# Changing a minibinder against an HPt domain-containing protein

The target is an HPt domain-containing protein from Rhodobacterales.

Target sequence: MIDWTRVEELRDEIGADCFDEVVNLFLAEAGDVVTRLRDNPDVSRLAVDLHFLKGGVLNLGFVAVSHLCTEGESLASSGQGDRFDITALVTTYEQSRLAFLTEYQSRLAVRASAG

Starting binder: SELREELAELWELLREAMAEAREEEEEAEPDPDPDGLPEFRRIERMYYLIEFLYRRVMKGPASERLLRILLRLIRRLLARIRRARRQ

A model of the two together, with the target as the first chain:
Amino acid sequence: MIDWTRVEELRDEIGADCFDEVVNLFLAEAGDVVTRLRDNPDVSRLAVDLHFLKGGVLNLGFVAVSHLCTEGESLASSGQGDRFDITALVTTYEQSRLAFLTEYQSRLAVRASAG
Amino acid sequence: SELREELAELWELLREAMAEAREEEEEAEPDPDPDGLPEFRRIERMYYLIEFLYRRVMKGPASERLLRILLRLIRRLLARIRRARRQ
């Protein structure tokens, strides 16, 4: 579900002291995009919104969301953006966010304890 | 502010370094190593993170702490790109 190896790589790059702040910013911005797609879908913005969302979720290891974003970008670029399943994107994002937050503290705190 | 001016200068350097790195990657043969993520893709993922943060910082108010985090990330990625290109 979540690629924790990539999450750990991000934490090492940013520094543990800043990581929570950067994660919170990612989740806030990604959530805003997902909410807009759900509540006011606009096929003409789809490629831009999915490109932006993909950039954020790749760093949080949201593999399934990243895959859906790639599929949606492909559909939009071929004039088939109306075929993209926005509901699947929203559901997958929310499941990934919950999985991430459920394990986030224990997985990263366990590493700190073992040092 | 001075932090924002420094950030804009470093961002332009990063954009140029990344553009050159993309050109080199396009000329390279496909990576035959299926077991790991190529170094260029790791650099590219961090670049998108930095672009995301940069756009947010330049669009509105941002804490001095966030500006300093972004400056550090840009400097680290620049060094990583330059190291990868020398090898």
């Amino acid at each position: 579900m979540i690629d924790w190896t990539r999450v750990e790589e991000l934490r090492d790059e940013i520094g543990a002291d800043c990581f929570d702040e950067v994660v919170n910013l990612f989740l806030a911005e990604a959530g805003d995009v997902v909410t807009r797609l759900r509540d006011n879908p606009d096929v003409s913005r789809l490629a831009v919104d999915l490109h932006f969302l993909k950039g954020g979720v790749l760093n949080l290891g949201f593999v399934a969301v990243s895959h859906l974003c790639t599929e949606g970008e492909s559909l939009a670029s071929s004039g088939q953006g109306d075929r993209f399943d926005i509901t699947a994107l929203v559901t997958t994002y929310e499941q990934s966010r919950l999985a991430f937050l459920t394990e986030y503290q224990s997985r990263l705190a366990v590493r700190a304890s073992a040092g | 502010s001075e932090l924002r001016e420094e950030l804009a200068e470093l961002w332009e350097l990063l954009r140029e370094a990344m553009a050159e790195a993309r050109e080199e990657e396009e000329e390279a043969e496909p990576d035959p190593d299926p077991d790991g993520l190529p170094e260029f893709r790791r650099i590219e993922r961090m670049y998108y993170l930095i672009e995301f943060l940069y756009r947010r910082v330049m669009k509105g108010p941002a804490s001095e702490r966030l500006l300093r985090i972004l400056l550090r990330l840009i400097r680290r990625l620049l060094a990583r790109i330059r190291r990868a290109r020398r090898q």

All structures and outcomes here were computed, and none was checked by experiment.

## 1. Tyr48→Phe + Arg56→Pro

Predicted binding was essentially unchanged, so the starting design remained the baseline. Both positions lie in the binder's second helix. Phe48 kept the tyrosine's contact with target Gly55 but lost His51. Pro56 still touched target Glu29, without the arginine's salt bridge to it or its contact with Leu25. The contacts do not explain why these losses cost so little.

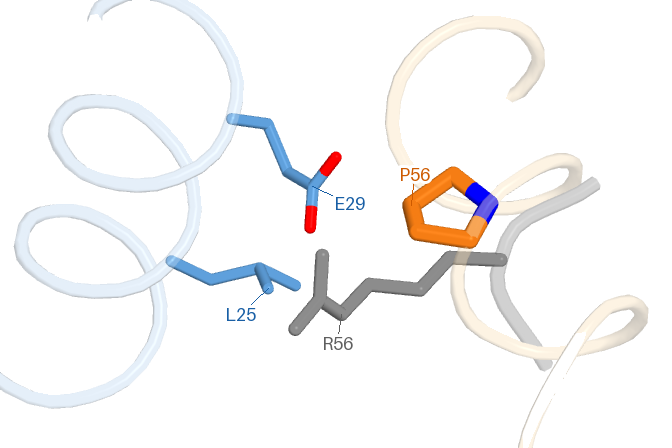
Arg56→Pro beside target Leu25 and Glu29, with the old side chain in gray, the new one in orange and target residues in blue. These views use one predicted model apiece and draw its polar contacts as dashes; a bond that most other predictions lack is treated as absent in the text.

## 2. Met46→Arg

This variant was more likely to bind, by the model, and became the baseline. Methionine, in the second helix, had simply rested against target Glu13. Arginine kept that contact and made it a salt bridge, while also reaching target Leu10 and hydrogen-bonding to Asn59. A long side chain with a charged tip probably suits this mixed hydrophobic and acidic patch, enough to outweigh the loss of binder Arg76's hydrogen bond to the Glu13 backbone.

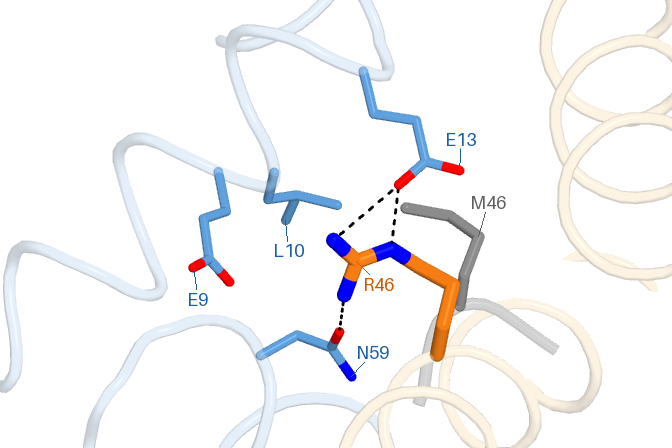
Met46→Arg with target Glu9, Leu10, Glu13 and Asn59.

## 3. Arg42→His + Arg65→Tyr

Predicted binding was sharply reduced, and the pair was discarded. Arg42, in the second helix, had grazed target Glu9, and Arg65, in the third, had lain against target Cys18. The model could no longer place the binder reliably, so there were no new contacts to interpret. Removing positive charge near an acidic surface may have contributed, but neither change can be singled out.

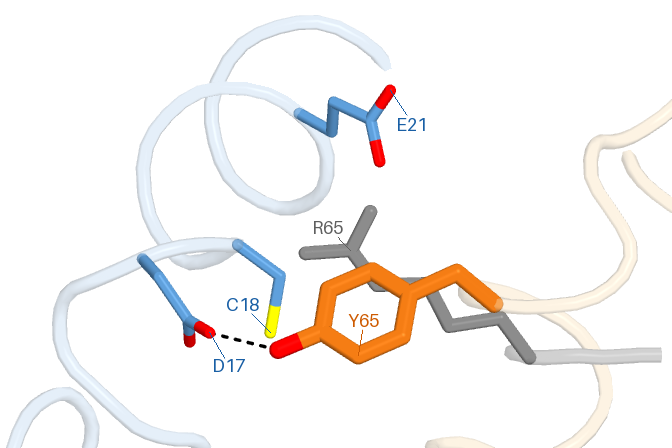
Arg65→Tyr with target Asp17, Cys18 and Glu21.

## 4. Ala62→Val

The model rated this variant less likely to bind, and alanine stayed. In this binder loop, alanine had made no consistent contact with the target, and valine only brushed target Glu21. That explains little, though a branched side chain might fit the loop poorly.

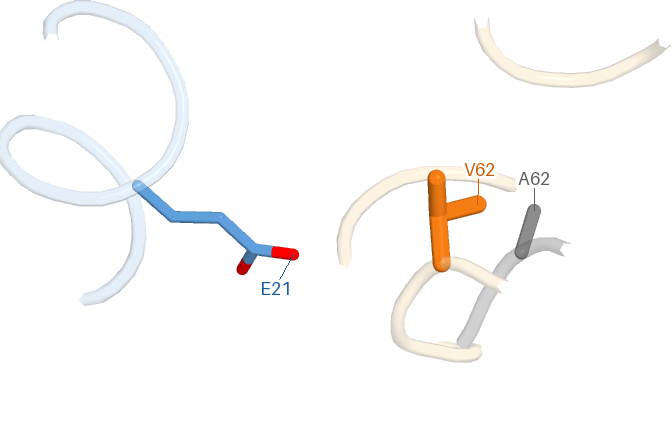
Ala62→Val near target Glu21.

## 5. Arg45→Leu

Predicted binding improved, making this the new baseline. Arg45, in the second helix, had formed a salt bridge with target Glu9, but also pressed against the positively charged target Arg6. Leucine gave up both, kept the contact with target Leu58 and the backbone hydrogen bond to Asn59, and added Gly55. Relieving repulsion while covering a nonpolar patch was apparently worth more than the salt bridge. Binder Arg76 also regained its bond to the target Glu13 backbone.

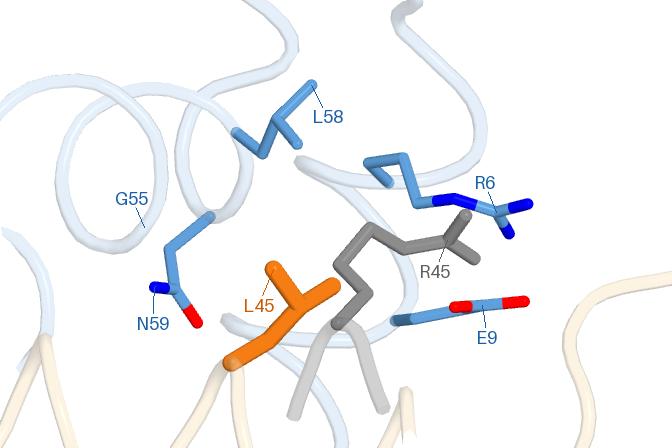
Arg45→Leu with target Arg6, Glu9, Gly55, Leu58 and Asn59.

## 6. Leu66→Ser + Arg72→Lys

Together these third-helix changes improved predicted binding, and both entered the baseline. Leu66 had leaned on target Glu21 and Leu25, whereas serine hydrogen-bonded to Glu21. Lys72 lost the arginine's hydrogen bond to the target Ile14 backbone and only skimmed Ile14 and Cys18.

Elsewhere, binder Leu49 reached target Val22 and binder Val57 met target Leu25, although binder Arg55 came near the similarly charged target Arg36. The smaller serine may have let the helices settle closer, but neither change was tested alone.

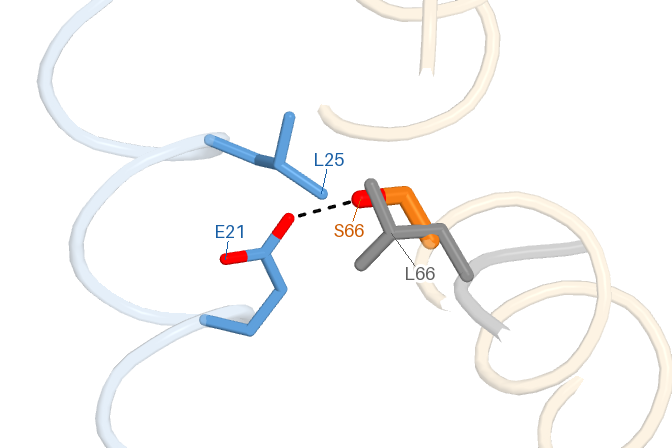
Leu66→Ser with target Glu21 and Leu25.

## 7. Arg42→Lys

The change made no real difference to predicted binding and was not kept. By now, binder Arg42 formed a salt bridge with target Glu9 while sitting close to target Arg6. Lysine engaged neither consistently, so an attraction and a repulsion may have been lost together.

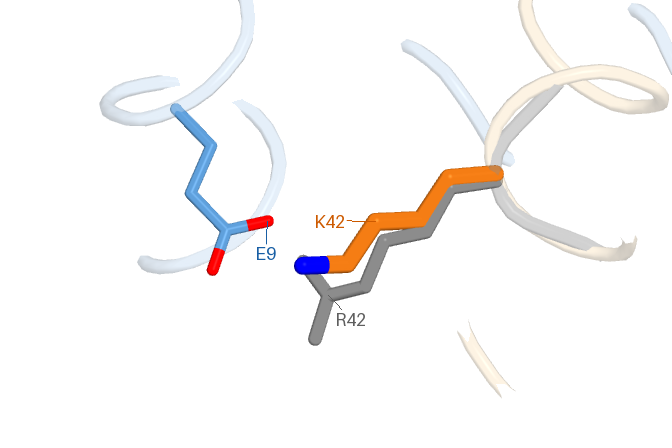
Arg42→Lys near target Glu9.

## 8. Leu49→His

This variant was far less likely to bind, by the model, and was dropped. Leu49, in the second helix, had nestled among target Leu10, Val22, Phe26 and Asn59. Histidine retained Leu10 and Asn59 but lost Val22 and Phe26, and the neighboring binder Tyr48 lost its hold on target His51 and Phe52. A polar ring seems a poor match for this hydrophobic hollow.

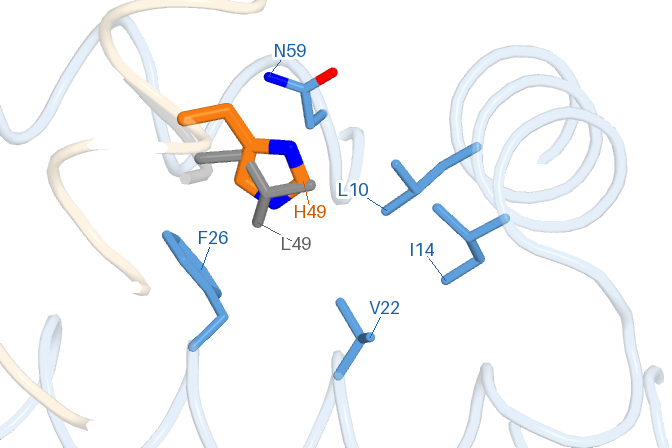
Leu49→His with target Leu10, Ile14, Val22, Phe26 and Asn59.

## 9. Arg76→Met

Predicted binding held level, and the baseline stood. In the third helix, methionine lay against target Glu13 where arginine had hydrogen-bonded to its backbone. Binder Lys72 gained a hydrogen bond to the target Ile14 backbone and binder Leu73 touched the same residue, which may have compensated.

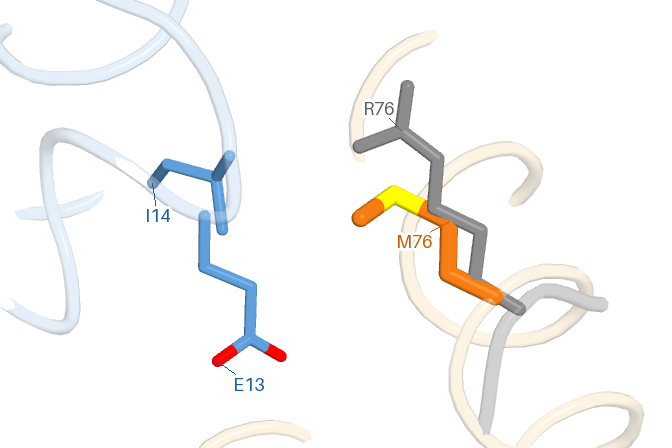
Arg76→Met with target Glu13 and Ile14.

## 10. Glu51→Tyr

The variant was about as likely to bind as the baseline, by the model, and was set aside. Both side chains at this second-helix position touched target Phe52. The aromatic ring found no additional partner, and binder Arg55 lost its own contact with that phenylalanine.

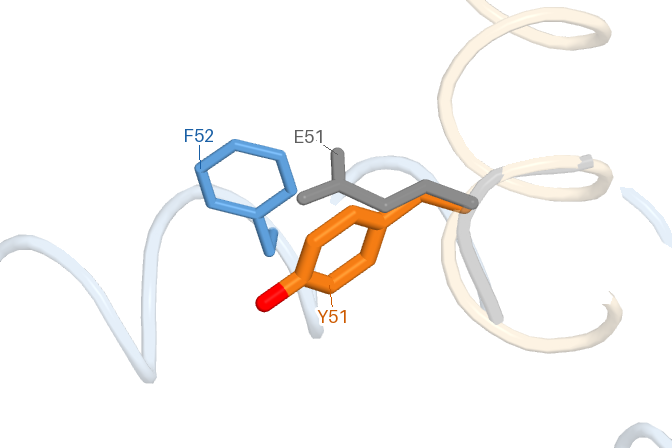
Glu51→Tyr beside target Phe52.

## 11. Leu45→Ile

Predicted binding was effectively unchanged, so leucine remained. Isoleucine preserved the contact with target Leu58 and the backbone hydrogen bond to target Asn59, and also lay against Asn59. This binder position appears to accept either shape of uncharged, aliphatic side chain.

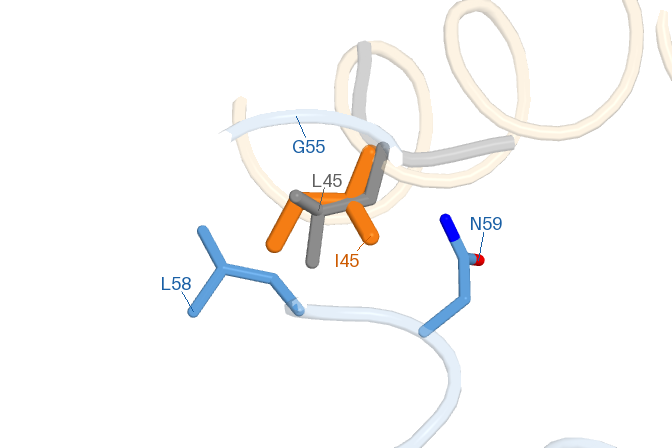
Leu45→Ile with target Gly55, Leu58 and Asn59.

## 12. Arg56→Tyr + Ile69→Val

This pair reduced predicted binding and was not adopted. Tyr56 covered target Leu25, Ala28 and Glu29 as arginine had, but lacked its salt bridge to Asp32. In the third helix, the shorter Val69 still touched target Cys18 and Glu21. Binder Tyr48 also lost target His51 and Phe52. A bulky ring at 56 or looser packing at 69 could be responsible, and this variant cannot separate them.

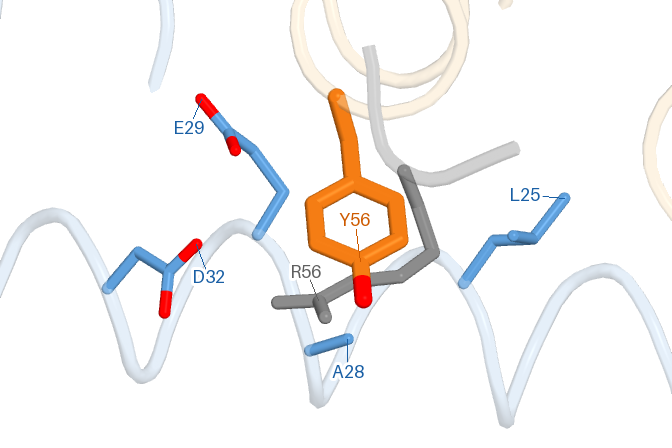
Arg56→Tyr with target Leu25, Ala28, Glu29 and Asp32.

## 13. Tyr48→Asp + Ile69→Val

By the model, this variant was less likely to bind, and the baseline was retained. Binder Tyr48 had hydrogen-bonded to target His51 and covered Phe52 and Gly55, whereas the small, charged aspartate reached only Gly55. Val69 again kept the isoleucine's partners. Lost aromatic coverage is a plausible cause, but the valine was common to this variant and the previous one and may have contributed to both outcomes.

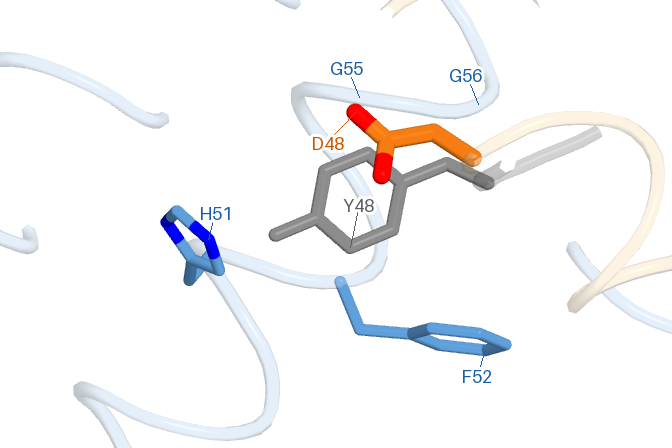
Tyr48→Asp with target His51, Phe52, Gly55 and Gly56.

## 14. Glu51→Asp

Predicted binding stayed about the same, and the change was not carried forward. The shorter acid still reached target Phe52. Taken with the tyrosine result, this suggests that side-chain size matters little at binder position 51.

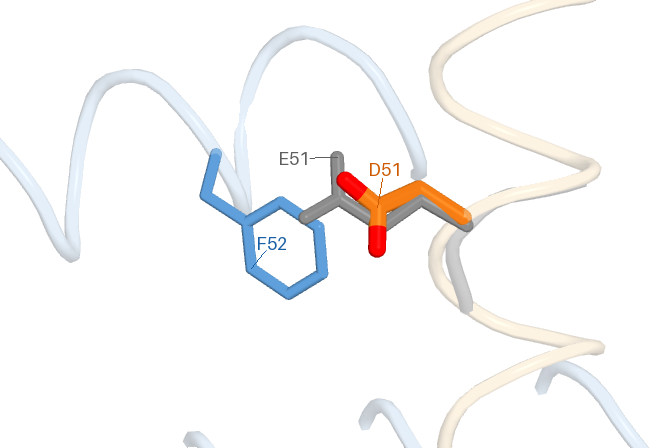
Glu51→Asp beside target Phe52.

## 15. Leu49→Thr + Lys59→Asn

Predicted binding fell steeply, and both changes were discarded. Binder Thr49 hydrogen-bonded to target Asn59 but no longer reached Leu10, Val22 or Phe26. Further along the second helix, binder Lys59 had formed salt bridges with target Glu29 and Asp32, despite lying near Arg36; asparagine had no lasting partner. Binder Tyr48 again lost target His51 and Phe52. The result fits a need for hydrophobic bulk at 49, as histidine suggested, though the lost salt bridges may also have mattered.

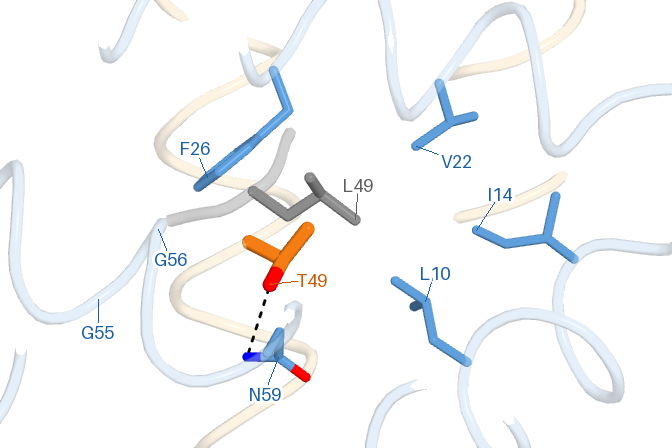
Leu49→Thr with target Leu10, Ile14, Val22, Phe26, Gly55, Gly56 and Asn59.

## 16. Arg56→Ser

This left predicted binding largely unchanged, and arginine stayed. Binder Ser56 touched target Leu25 and hydrogen-bonded to its backbone, giving up Ala28, Glu29 and the salt bridge to Asp32. That bridge therefore looks dispensable, and its loss alone is unlikely to explain variant 12.

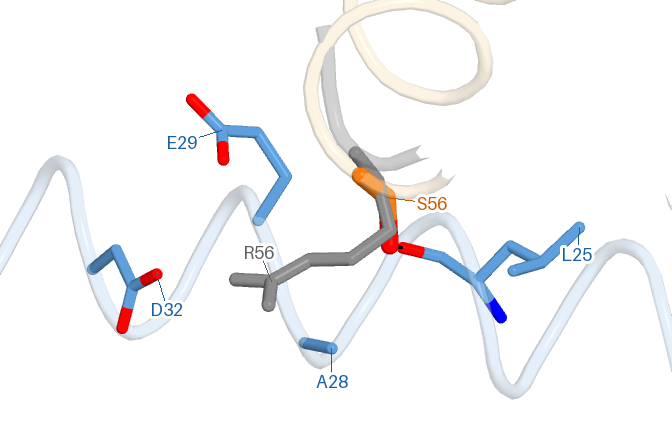
Arg56→Ser with target Leu25, Ala28, Glu29 and Asp32.

## 17. Glu51→Pro

The variant was less likely to bind, by the model, and was dropped. Proline still touched target Phe52, but binder Leu49 lost target Val22. Since tyrosine and aspartate were tolerated here, the likely problem was the backbone: proline cannot donate a helical hydrogen bond and may have distorted the second helix.

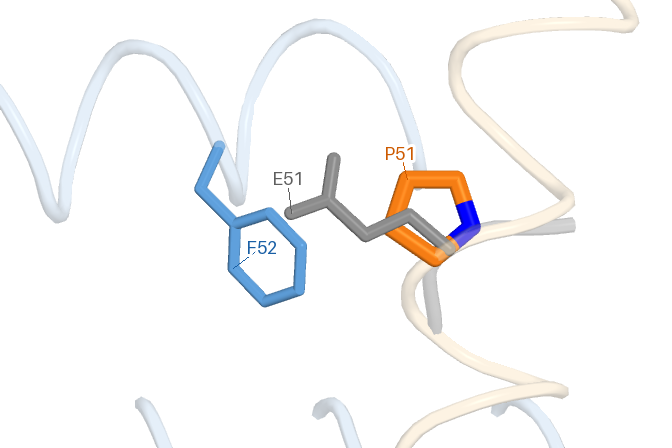
Glu51→Pro beside target Phe52.

## 18. Arg41→Met + Arg65→Lys

Predicted binding did not shift appreciably, so the baseline held. Neither arginine nor methionine at position 41, in the second helix, engaged the target consistently. Lys65 only grazed target Asp17, whose backbone arginine had hydrogen-bonded, so that bond appears to have contributed little.

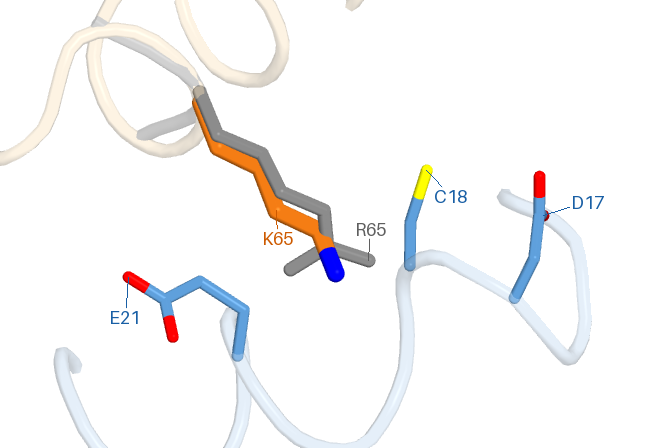
Arg65→Lys with target Asp17, Cys18 and Glu21.

## The final design

The best design was variant 6, carrying Arg45→Leu + Met46→Arg + Leu66→Ser + Arg72→Lys. By the model, it was far more likely to bind than the starting design, and its interface was predicted with confidence.

Final binder: SELREELAELWELLREAMAEAREEEEEAEPDPDPDGLPEFRRIELRYYLIEFLYRRVMKGPASERSLRILLKLIRRLLARIRRARRQ

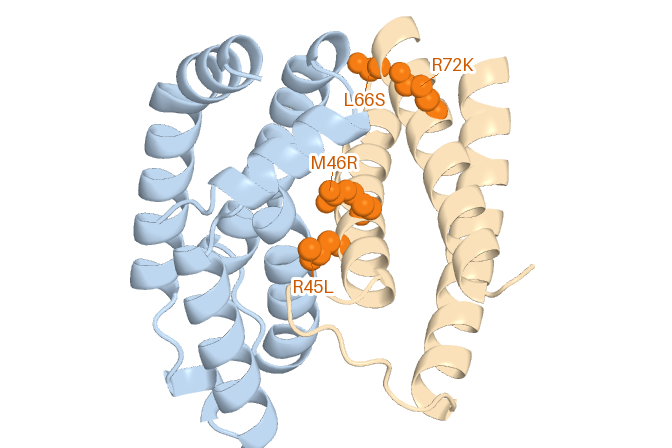
The final complex, with the target in pale blue, the binder in pale orange and side chains that differ from the start as orange spheres.

## What this target wants

The predictions favor a binder helix that lays hydrophobic side chains over the target's Leu10, Val22, Leu25 and Phe26. Binder Leu49 has the strongest support, since both variants with a polar residue there fared much worse. Binder Phe52 and Leu53 extend this core, though neither was varied. Beside it, the model prefers an aliphatic residue at 45, against target Leu58, and arginine at 46, spanning target Leu10, Glu13 and Asn59. An aromatic residue at 48 and isoleucine at 69 are the cautious choices, with evidence only from paired changes.

Around the edge, binder Arg55, Lys59 and Arg80 pair with target Glu29, Asp32 and Glu13, and Ser66, favored together with Lys72, bonds to Glu21. Some polar contacts look optional, as positions 42, 56 and 76 each gave one up without a predicted cost.

The predictions argue against polar residues at binder position 49, arginine at 45 next to target Arg6, proline at 51, valine at loop position 62, and the combination of histidine at 42 with tyrosine at 65.